Client: The target is UPF0235 protein TK0768 from Thermococcaceae: MKFIKETKEGVLIMIYVQPKAKKNAIEGVDGWRGRLKVRIAAPPVEGKANKEVVKFFSKLLGAEVNIVRGETSREKDLLVKGLSVEEVRKKLGV

The starting nanobody, numbered sequentially rather than by an antibody scheme, is: EVQLVESGGGLVQPGRSLTLSCAASGFPVRLFVMGWYRQAPGKQRELVAAIRDDGTWYADSVKGRFTISRDNAKNSIYLQMNSLRPEDTALYYCAAREMSIPGRDYWGQGTQVTVSS

Predicted complex (target, then binder):
């Protein structure tokens, strides 16, 4: 399953967000969705969950992270600038 | 209209094989995530196998015994189930998922597989 991809604009990470968690965490792979499962410590209100997703991944990767698809969905695509796919995989532990 | 029609279920003895088929209509299977779920009595529905353009996925409980395949010309998917065990007894559902965000899921009616002496 390829949930991390090289693109012309940066590295794309495909995730599936589970809100209302006690803490932020990467939980493994969703085989049906082909996405990285992520628990997010925020209510399922679009703006709050999205802010927490960006904050979590930006800190974990030490890089600029933006949601480029799925702002109103639990299925989101993140764009990471300034890192290679290899660096992203290493920092995510995947 | 999306339709998924499963077939090939039945009663078999442990150690035997079955092939499940799922004929899809209303969409081309090559453009969707396709897969098989199963639900045993008293248990939650679980993903068994999935096939995408970029590969396949299998539950640990079936790895090495089950193989999912896709025939784009017949617009169908298959599940080859070898070395069947009583624990594989379940209602097996064909499933499809749009690649959009959010992706919508579609389900068949299911075909029963019973593995018993």
């Amino acid at each position: 399953m390829k949930f991390i991809k090289e693109t012309k604009e940066g590295v794309l990470i495909m995730i599936y967000v589970q809100p209302k968690a006690k803490k932020n965490a990467i939980e493994g792979v969703d085989g049906w969705r082909g996405r990285l499962k992520v628990r997010i410590a925020a209510p399922p209100v679009e703006g709050k969950a999205n802010k927490e997703v960006v904050k979590f991944f930006s800190k974990l990767l030490g890089a600029e992270v933006n949601i480029v698809r799925g702002e109103t969905s639990r299925e989101k695509d993140l764009l990471v600038k300034g890192l290679s796919v290899e660096e992203v995989r290493k920092k995510l532990g995947v | 209209e999306v339709q998924l029609v499963e077939s090939g279920g039945g009663l078999v003895q442990p150690g035997r094989s079955l092939t499940l088929s799922c004929a899809a209509s209303g969409f081309p299977v090559r453009l969707f995530v396709m897969g098989w779920y199963r639900q045993a009595p008293g248990k939650q529905r679980e993903l068994v196998a999935a096939i995408r353009d970029d590969g396949t996925w299998y539950a640990d409980s079936v790895k090495g015994r089950f193989t999912i395949s896709r025939d784009n010309a017949k617009n169908s998917i298959y599940l080859q189930m070898n070395s069947l065990r009583p624990e594989d007894t379940a209602l097996y559902y064909c499933a499809a998922r749009e690649m959009s965000i959010p992706g919508r899921d579609y389900w068949g009616q299911g075909t029963q597989v019973t593995v018993s002496s």

Consultant: All structures and outcomes here are computed predictions, not measurements.

Client: Does Ser100 to Asn improve binding? The binder's serine, in CDR3, has no steady target contact.

Consultant: No, predicted binding stays about the same. Asparagine makes no lasting contact either, and Ser100 stays.

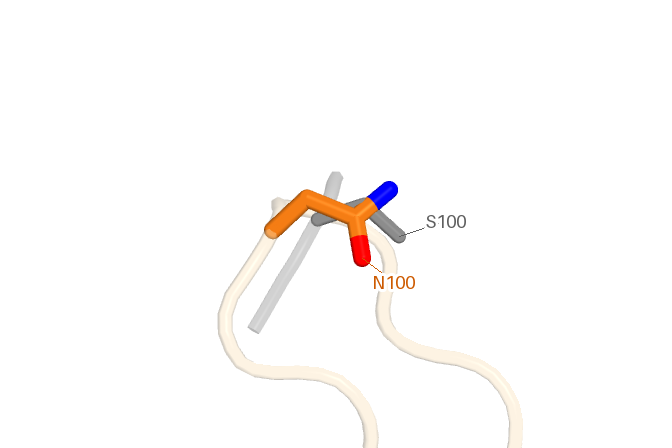
Ser100 to Asn, with the old side chain gray and the new orange; target residues, otherwise blue, are too distant to appear. These views use one predicted model apiece and draw its polar contacts as dashes; only those that persist from model to model count as bonds in the text.

Client: Is the Asp54 to Tyr candidate stronger than the starting design? This CDR2 aspartate grazes target Met1 and Lys2.

Consultant: No, it is predicted to be far weaker, with no reliable bound pose. Added bulk, or losing a negative charge near lysine, may be responsible.

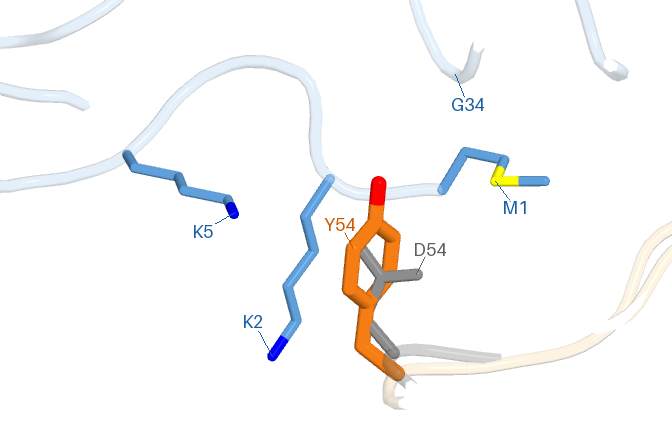
Asp54 to Tyr, overlaid on the earlier pose beside target Met1, Lys2 and Lys5.

Client: True or false: Asp54 to Gly with Ile101 to Thr boosts affinity. Asp54 brushes target Met1 and Lys2, while Ile101 in CDR3 rests against target Glu75.

Consultant: False; predicted affinity falls sharply, and no convincing complex forms. Both substitutions trim side chains facing the target, but their effects cannot be separated.

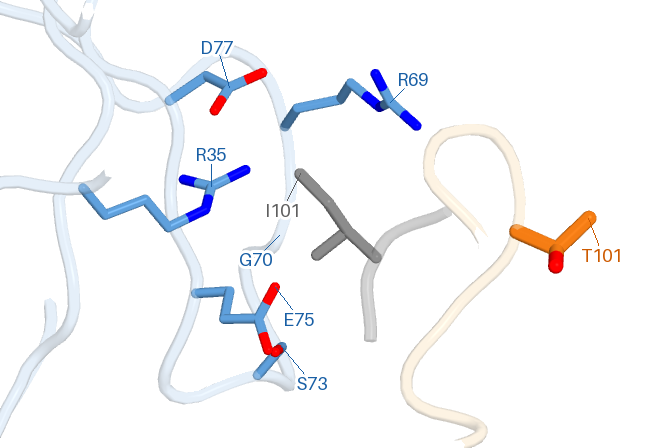
Ile101 to Thr, overlaid on the earlier pose near target Arg69 and Glu75.

Client: Is Arg52 to Leu favourable? This CDR2 arginine lies against target Met1.

Consultant: No, it is strongly unfavourable in the prediction, leaving the binder's placement uncertain. Leucine often suits methionine, so hydrophobicity alone seems insufficient here.

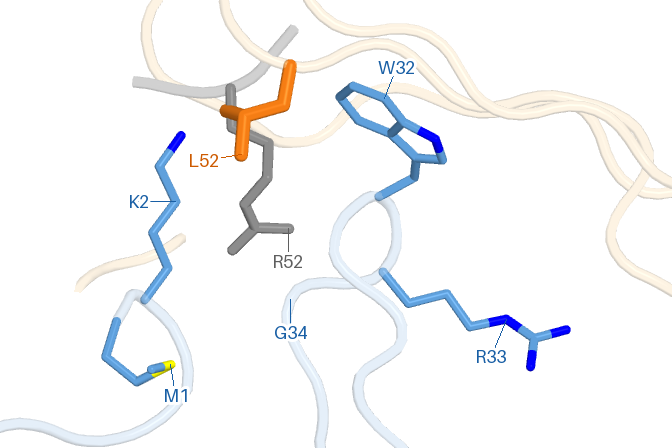
Arg52 to Leu, with target Met1, Trp32 and Arg33.

Client: Does Arg97 to Tyr with Ile101 to Leu disrupt association? In CDR3, Arg97 touches target Trp32, sits near the like-charged Arg33 and forms a salt bridge with target Glu75, which Ile101 also touches.

Consultant: Yes, modelled association is severely disrupted, with no dependable pose. Losing the salt bridge is a plausible cause, though the leucine may contribute.

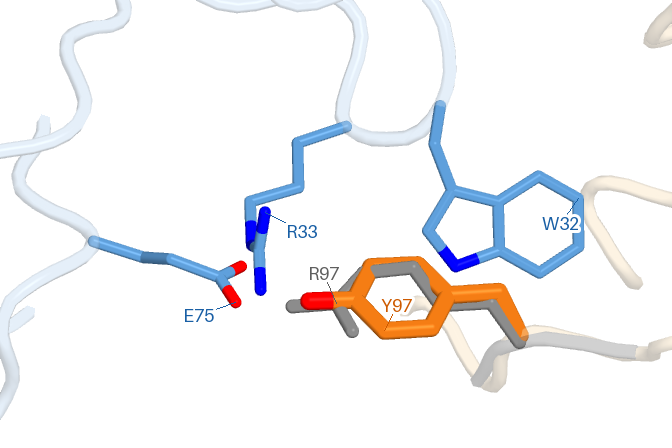
Arg97 to Tyr, overlaid on the earlier pose with target Trp32, Arg33 and Glu75.

Client: Does Ala96 to Leu improve binding? This CDR3 alanine only just reaches target Trp32.

Consultant: No, predicted binding is far worse, and no clear arrangement emerges. There may be too little room for leucine at the loop's base.

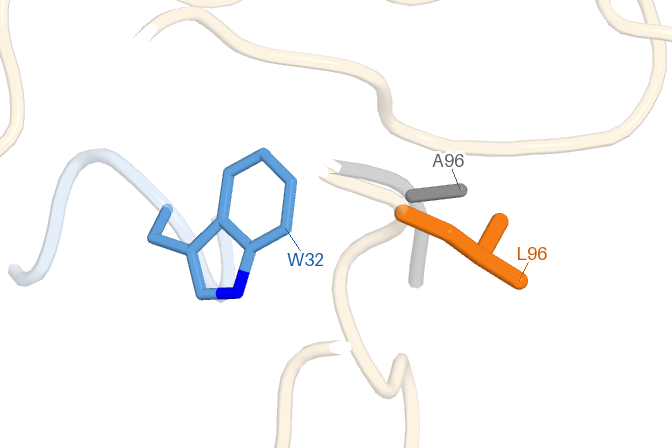
Ala96 to Leu, overlaid on the earlier pose beside target Trp32.

Client: Is the Gly103 to Arg candidate stronger? This CDR3 glycine skims target Glu75.

Consultant: No, it is predicted to be equivalent. The arginine forms a salt bridge with Glu75, and binder Arg52 reaches target Gly34, but binder Ala50 loses target Trp32. These changes may cancel out, and Gly103 stays.

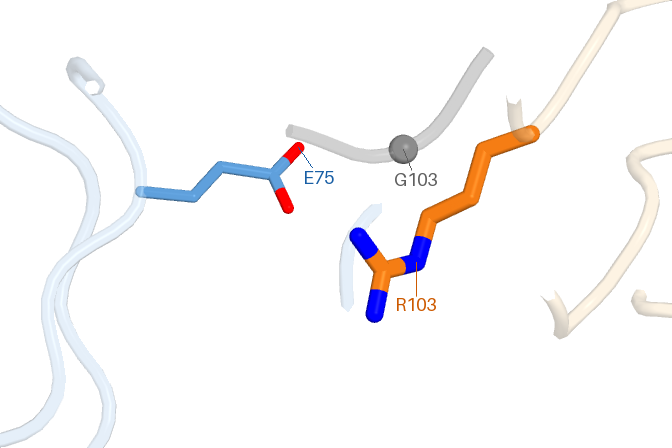
Gly103 to Arg, with target Glu75.

Client: True or false: Ile101 to Asp, replacing the side chain against target Glu75, raises affinity.

Consultant: False; computed affinity stays level. Aspartate pairs with target Arg69, but nearby Glu75 may repel it, and binder Ala50 again loses target Trp32. Ile101 stays.

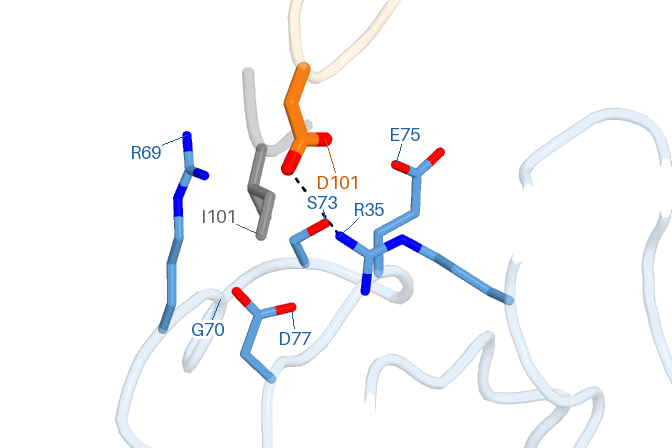
Ile101 to Asp, with target Arg69 and Glu75.

Client: Is Arg52 to Asn with Arg97 to Phe favourable? The first arginine touches target Met1; the second contacts target Trp32 and Glu75.

Consultant: No, the pair is predicted to be highly unfavourable and gives no trustworthy pose. Phenylalanine cannot keep the salt bridge, although this candidate isolates neither substitution.

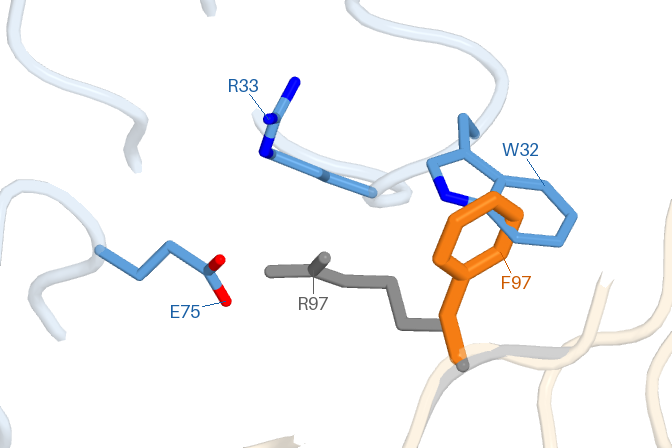
Arg97 to Phe, overlaid on the earlier pose with target Trp32, Arg33 and Glu75.

Client: Does Arg52 to Asp with Asp53 to Ser disrupt association? Arg52 meets target Met1, while its CDR2 neighbour has no stable contact.

Consultant: Yes, predicted association suffers badly, and the binder finds no settled position. Reversing the charge at 52 might be costly, or Asp53 might support the loop.

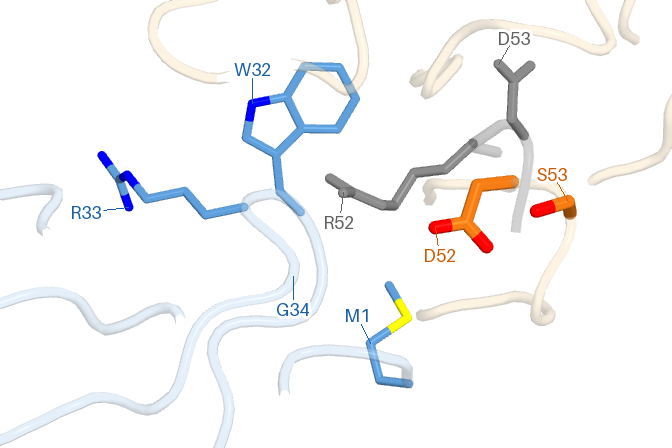
Arg52 to Asp and Asp53 to Ser, with target Met1, Trp32 and Arg33.

Client: Does Gly35 to Ile with Gly103 to Glu improve binding? Gly35 in CDR1 grazes target Trp32, and Gly103 grazes target Glu75.

Consultant: No, modelled binding is much worse, without a credible complex. Isoleucine could crowd Trp32, glutamate could repel Glu75, or both.

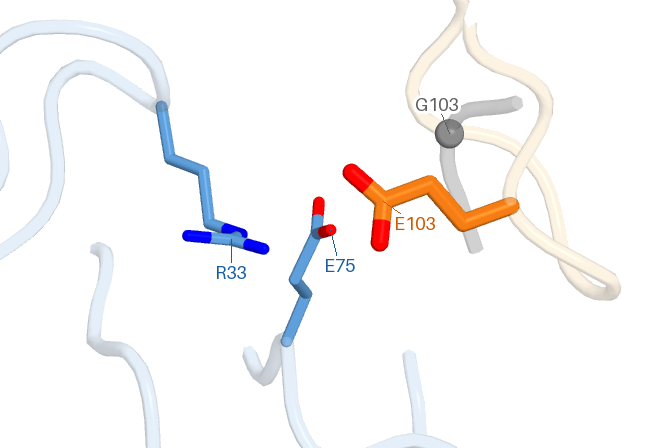
Gly103 to Glu, overlaid on the earlier pose with target Arg33 and Glu75.

Client: Is a candidate with Arg52 to Asn and Trp57 to Phe stronger than the starting design? Both CDR2 residues touch target Met1, and Trp57 also meets target Gly31.

Consultant: Yes, it is predicted to be stronger and becomes the best design so far. Asn52 keeps the Met1 contact, while Phe57 keeps only Gly31. Binder Val33 now touches target Met1, binder Thr56 makes a backbone-to-backbone hydrogen bond with it, and binder Asp54 forms a salt bridge with target Lys5.

The smaller side chains may let CDR2 settle closer, though neither earns the credit alone. The result also points toward Phe97 as the problem in the earlier pairing with Asn52.

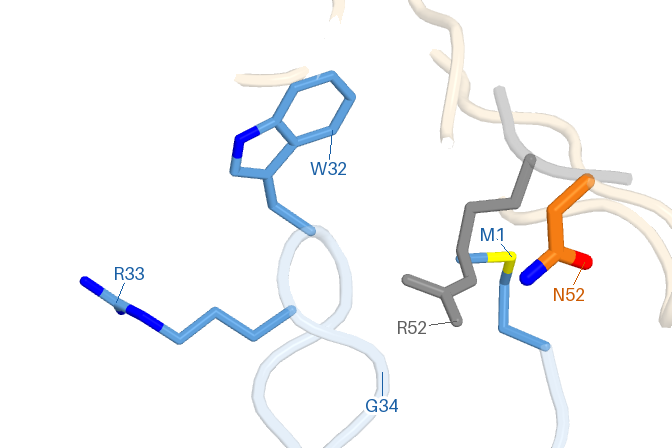
Arg52 to Asn, with target Met1, Trp32 and Arg33.

Client: True or false: adding Gly103 to Lys, where glycine still hardly reaches target Glu75, boosts affinity.

Consultant: False; predicted affinity drops. Lysine forms a salt bridge with Glu75, and binder Phe57 gains target Val29. However, binder Arg97 loses its packing against target Arg33, and binder Ile101 leaves target Arg69 and Glu75. As with arginine here, the new charge pair seems to cost packing elsewhere.

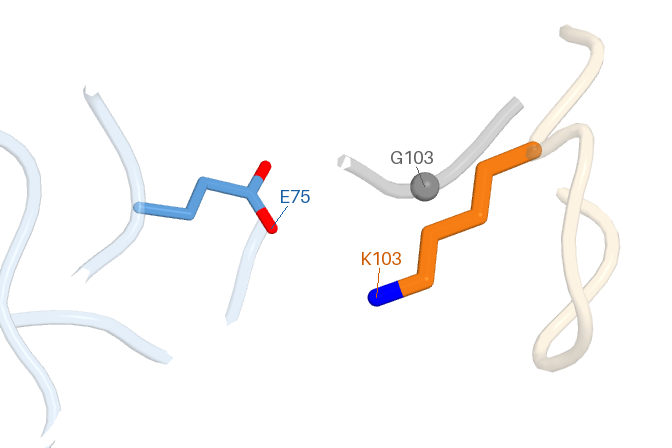
Gly103 to Lys, with target Glu75.

Client: Is Arg97 to Trp favourable? The arginine lies against target Trp32 and Arg33 and pairs with target Glu75.

Consultant: No, it is computed to be very unfavourable, with no well-defined pose. This single substitution echoes both earlier aromatic replacements, suggesting that arginine's reach and charge matter despite the nearby target Arg33.

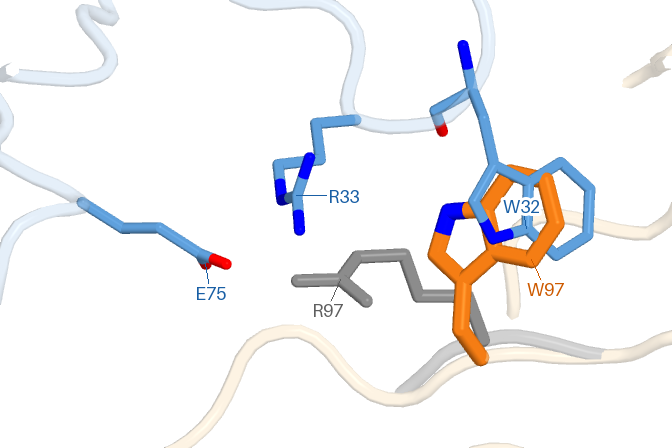
Arg97 to Trp, overlaid on the earlier pose with target Trp32, Arg33 and Glu75.

Client: Does Ile101 to Tyr disrupt association? The isoleucine currently sits against target Arg69 and Glu75.

Consultant: Yes, predicted association weakens. Tyrosine keeps both contacts, adds target Gly70 and hydrogen-bonds to the backbones of Gly70 and Glu75, while binder Val33 loses target Met1. The local contacts do not explain the decline; perhaps the ring shifts the binder's overall fit.

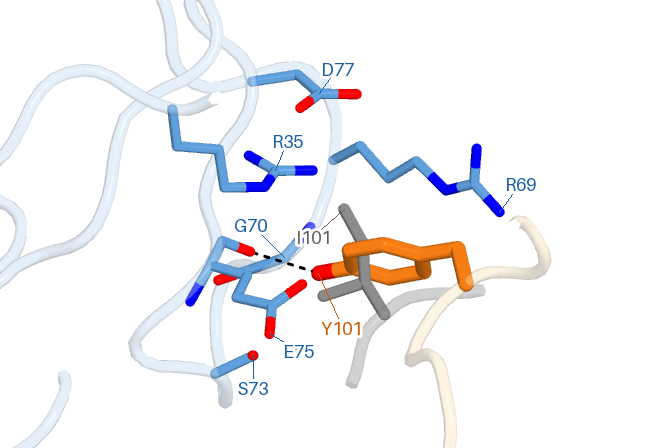
Ile101 to Tyr, with target Arg69, Gly70 and Glu75.

Client: Does Val33 to Thr improve binding? This CDR1 valine touches target Met1 and Trp32.

Consultant: Yes, predicted binding goes up, making this the best design so far. Threonine keeps only the Trp32 contact, so contacts alone do not explain the gain. A similarly shaped but more polar side chain may suit the spot.

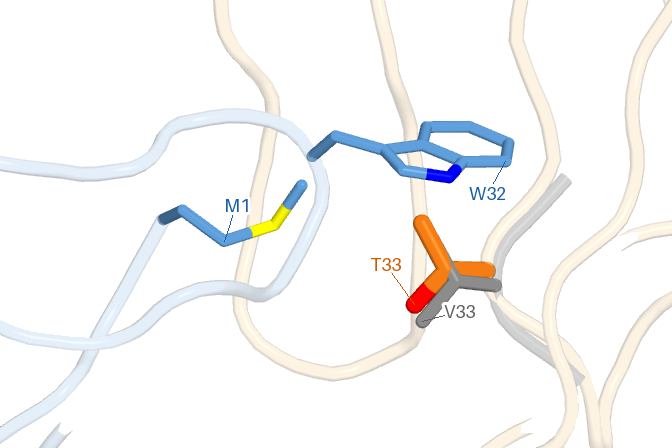
Val33 to Thr, with target Met1 and Trp32.

Client: Is the Phe57 to Trp candidate stronger than the best design so far? The phenylalanine rests on target Gly31.

Consultant: No, it is predicted to be far weaker and lacks a reliable pose. The starting design accommodates tryptophan, so the larger ring may fit poorly only in the arrangement with Asn52 and Thr33.

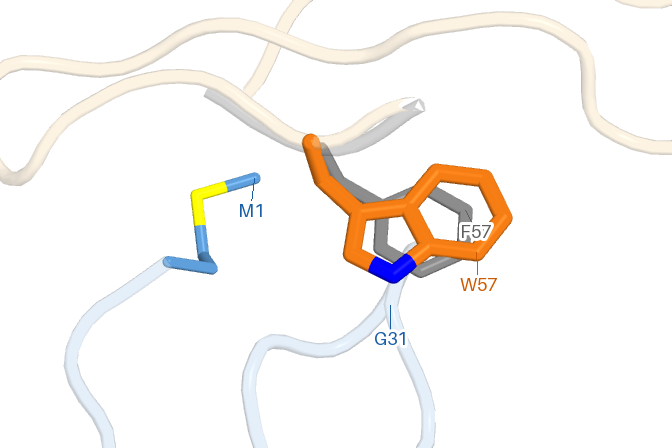
Phe57 to Trp, overlaid on the earlier pose with target Met1 and Gly31.

Client: True or false: Thr56 to Trp with Ile101 to Asn raises affinity. Thr56 in CDR2 shares a backbone hydrogen bond with target Met1, and Ile101 now touches target Arg69, Gly70 and Glu75.

Consultant: False; expected affinity falls steeply. Trp56 merely brushes Met1, and Asn101 has no steady contact. Binder Asp54 and Arg97 also lose their packing against target Lys2 and Arg33, respectively. Both loops appear to loosen, and either substitution could be responsible.

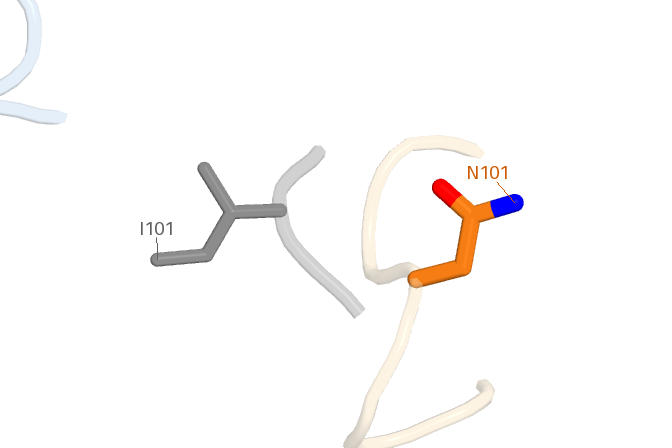
Ile101 to Asn, with the old binder overlaid on the new pose and no target residue close enough to draw.

Client: Is Pro102 to Asp favourable? This CDR3 proline lightly touches target Ser73 and Glu75.

Consultant: Yes, it is predicted to be favourable and is kept. Aspartate hydrogen-bonds to Ser73 and makes a backbone hydrogen bond with Glu75. Replacing proline frees a backbone NH and adds a polar side chain, and the new bonds probably outweigh repulsion from Glu75.

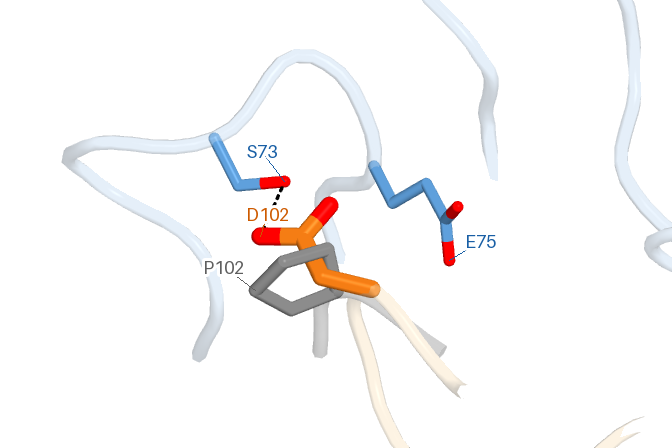
Pro102 to Asp, with target Ser73 and Glu75.

Client: Which design ranks highest overall?

Consultant: The one carrying Val33 to Thr, Arg52 to Asn, Trp57 to Phe and Pro102 to Asp. It has a confidently modelled interface and is predicted to bind far better than the start: EVQLVESGGGLVQPGRSLTLSCAASGFPVRLFTMGWYRQAPGKQRELVAAINDDGTFYADSVKGRFTISRDNAKNSIYLQMNSLRPEDTALYYCAAREMSIDGRDYWGQGTQVTVSS

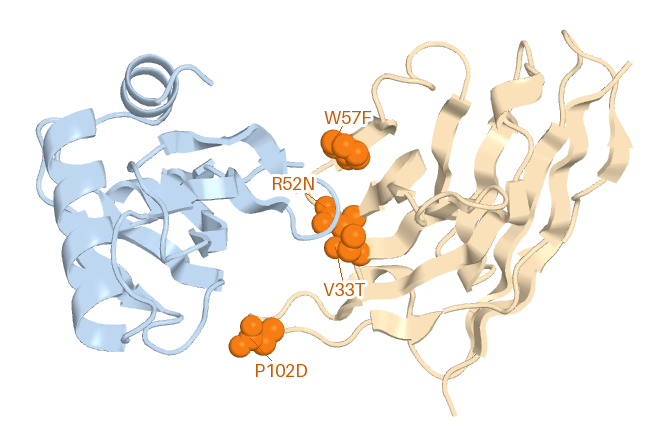
The final complex, with the target pale blue, the binder pale orange and side chains that differ from the start as orange spheres.

Client: What does this target want from a binder?

Consultant: The predictions favour a snug surround for target Trp32, supplied by binder Thr33, Tyr37, Leu47, Ala50, Ala95 and Arg97, with a hydrogen bond from Asp105. Nearby, they favour a small residue at binder position 96, and possibly at 35.

In CDR2, they prefer compact, polar Asn52 together with phenylalanine rather than tryptophan at 57. That combination accompanies Thr56's backbone bond to target Met1 and acidic Asp54's pairing with target Lys5.

In CDR3, they favour Arg97 for its salt bridge to target Glu75, a medium-sized residue such as Ile101 against target Arg69, and Asp102 for hydrogen bonds to target Ser73 and Glu75. They argue against the aromatic replacements tried at 54, 97 and 101, and give no reward for positive charge at 103, where an extra salt bridge comes with lost packing elsewhere.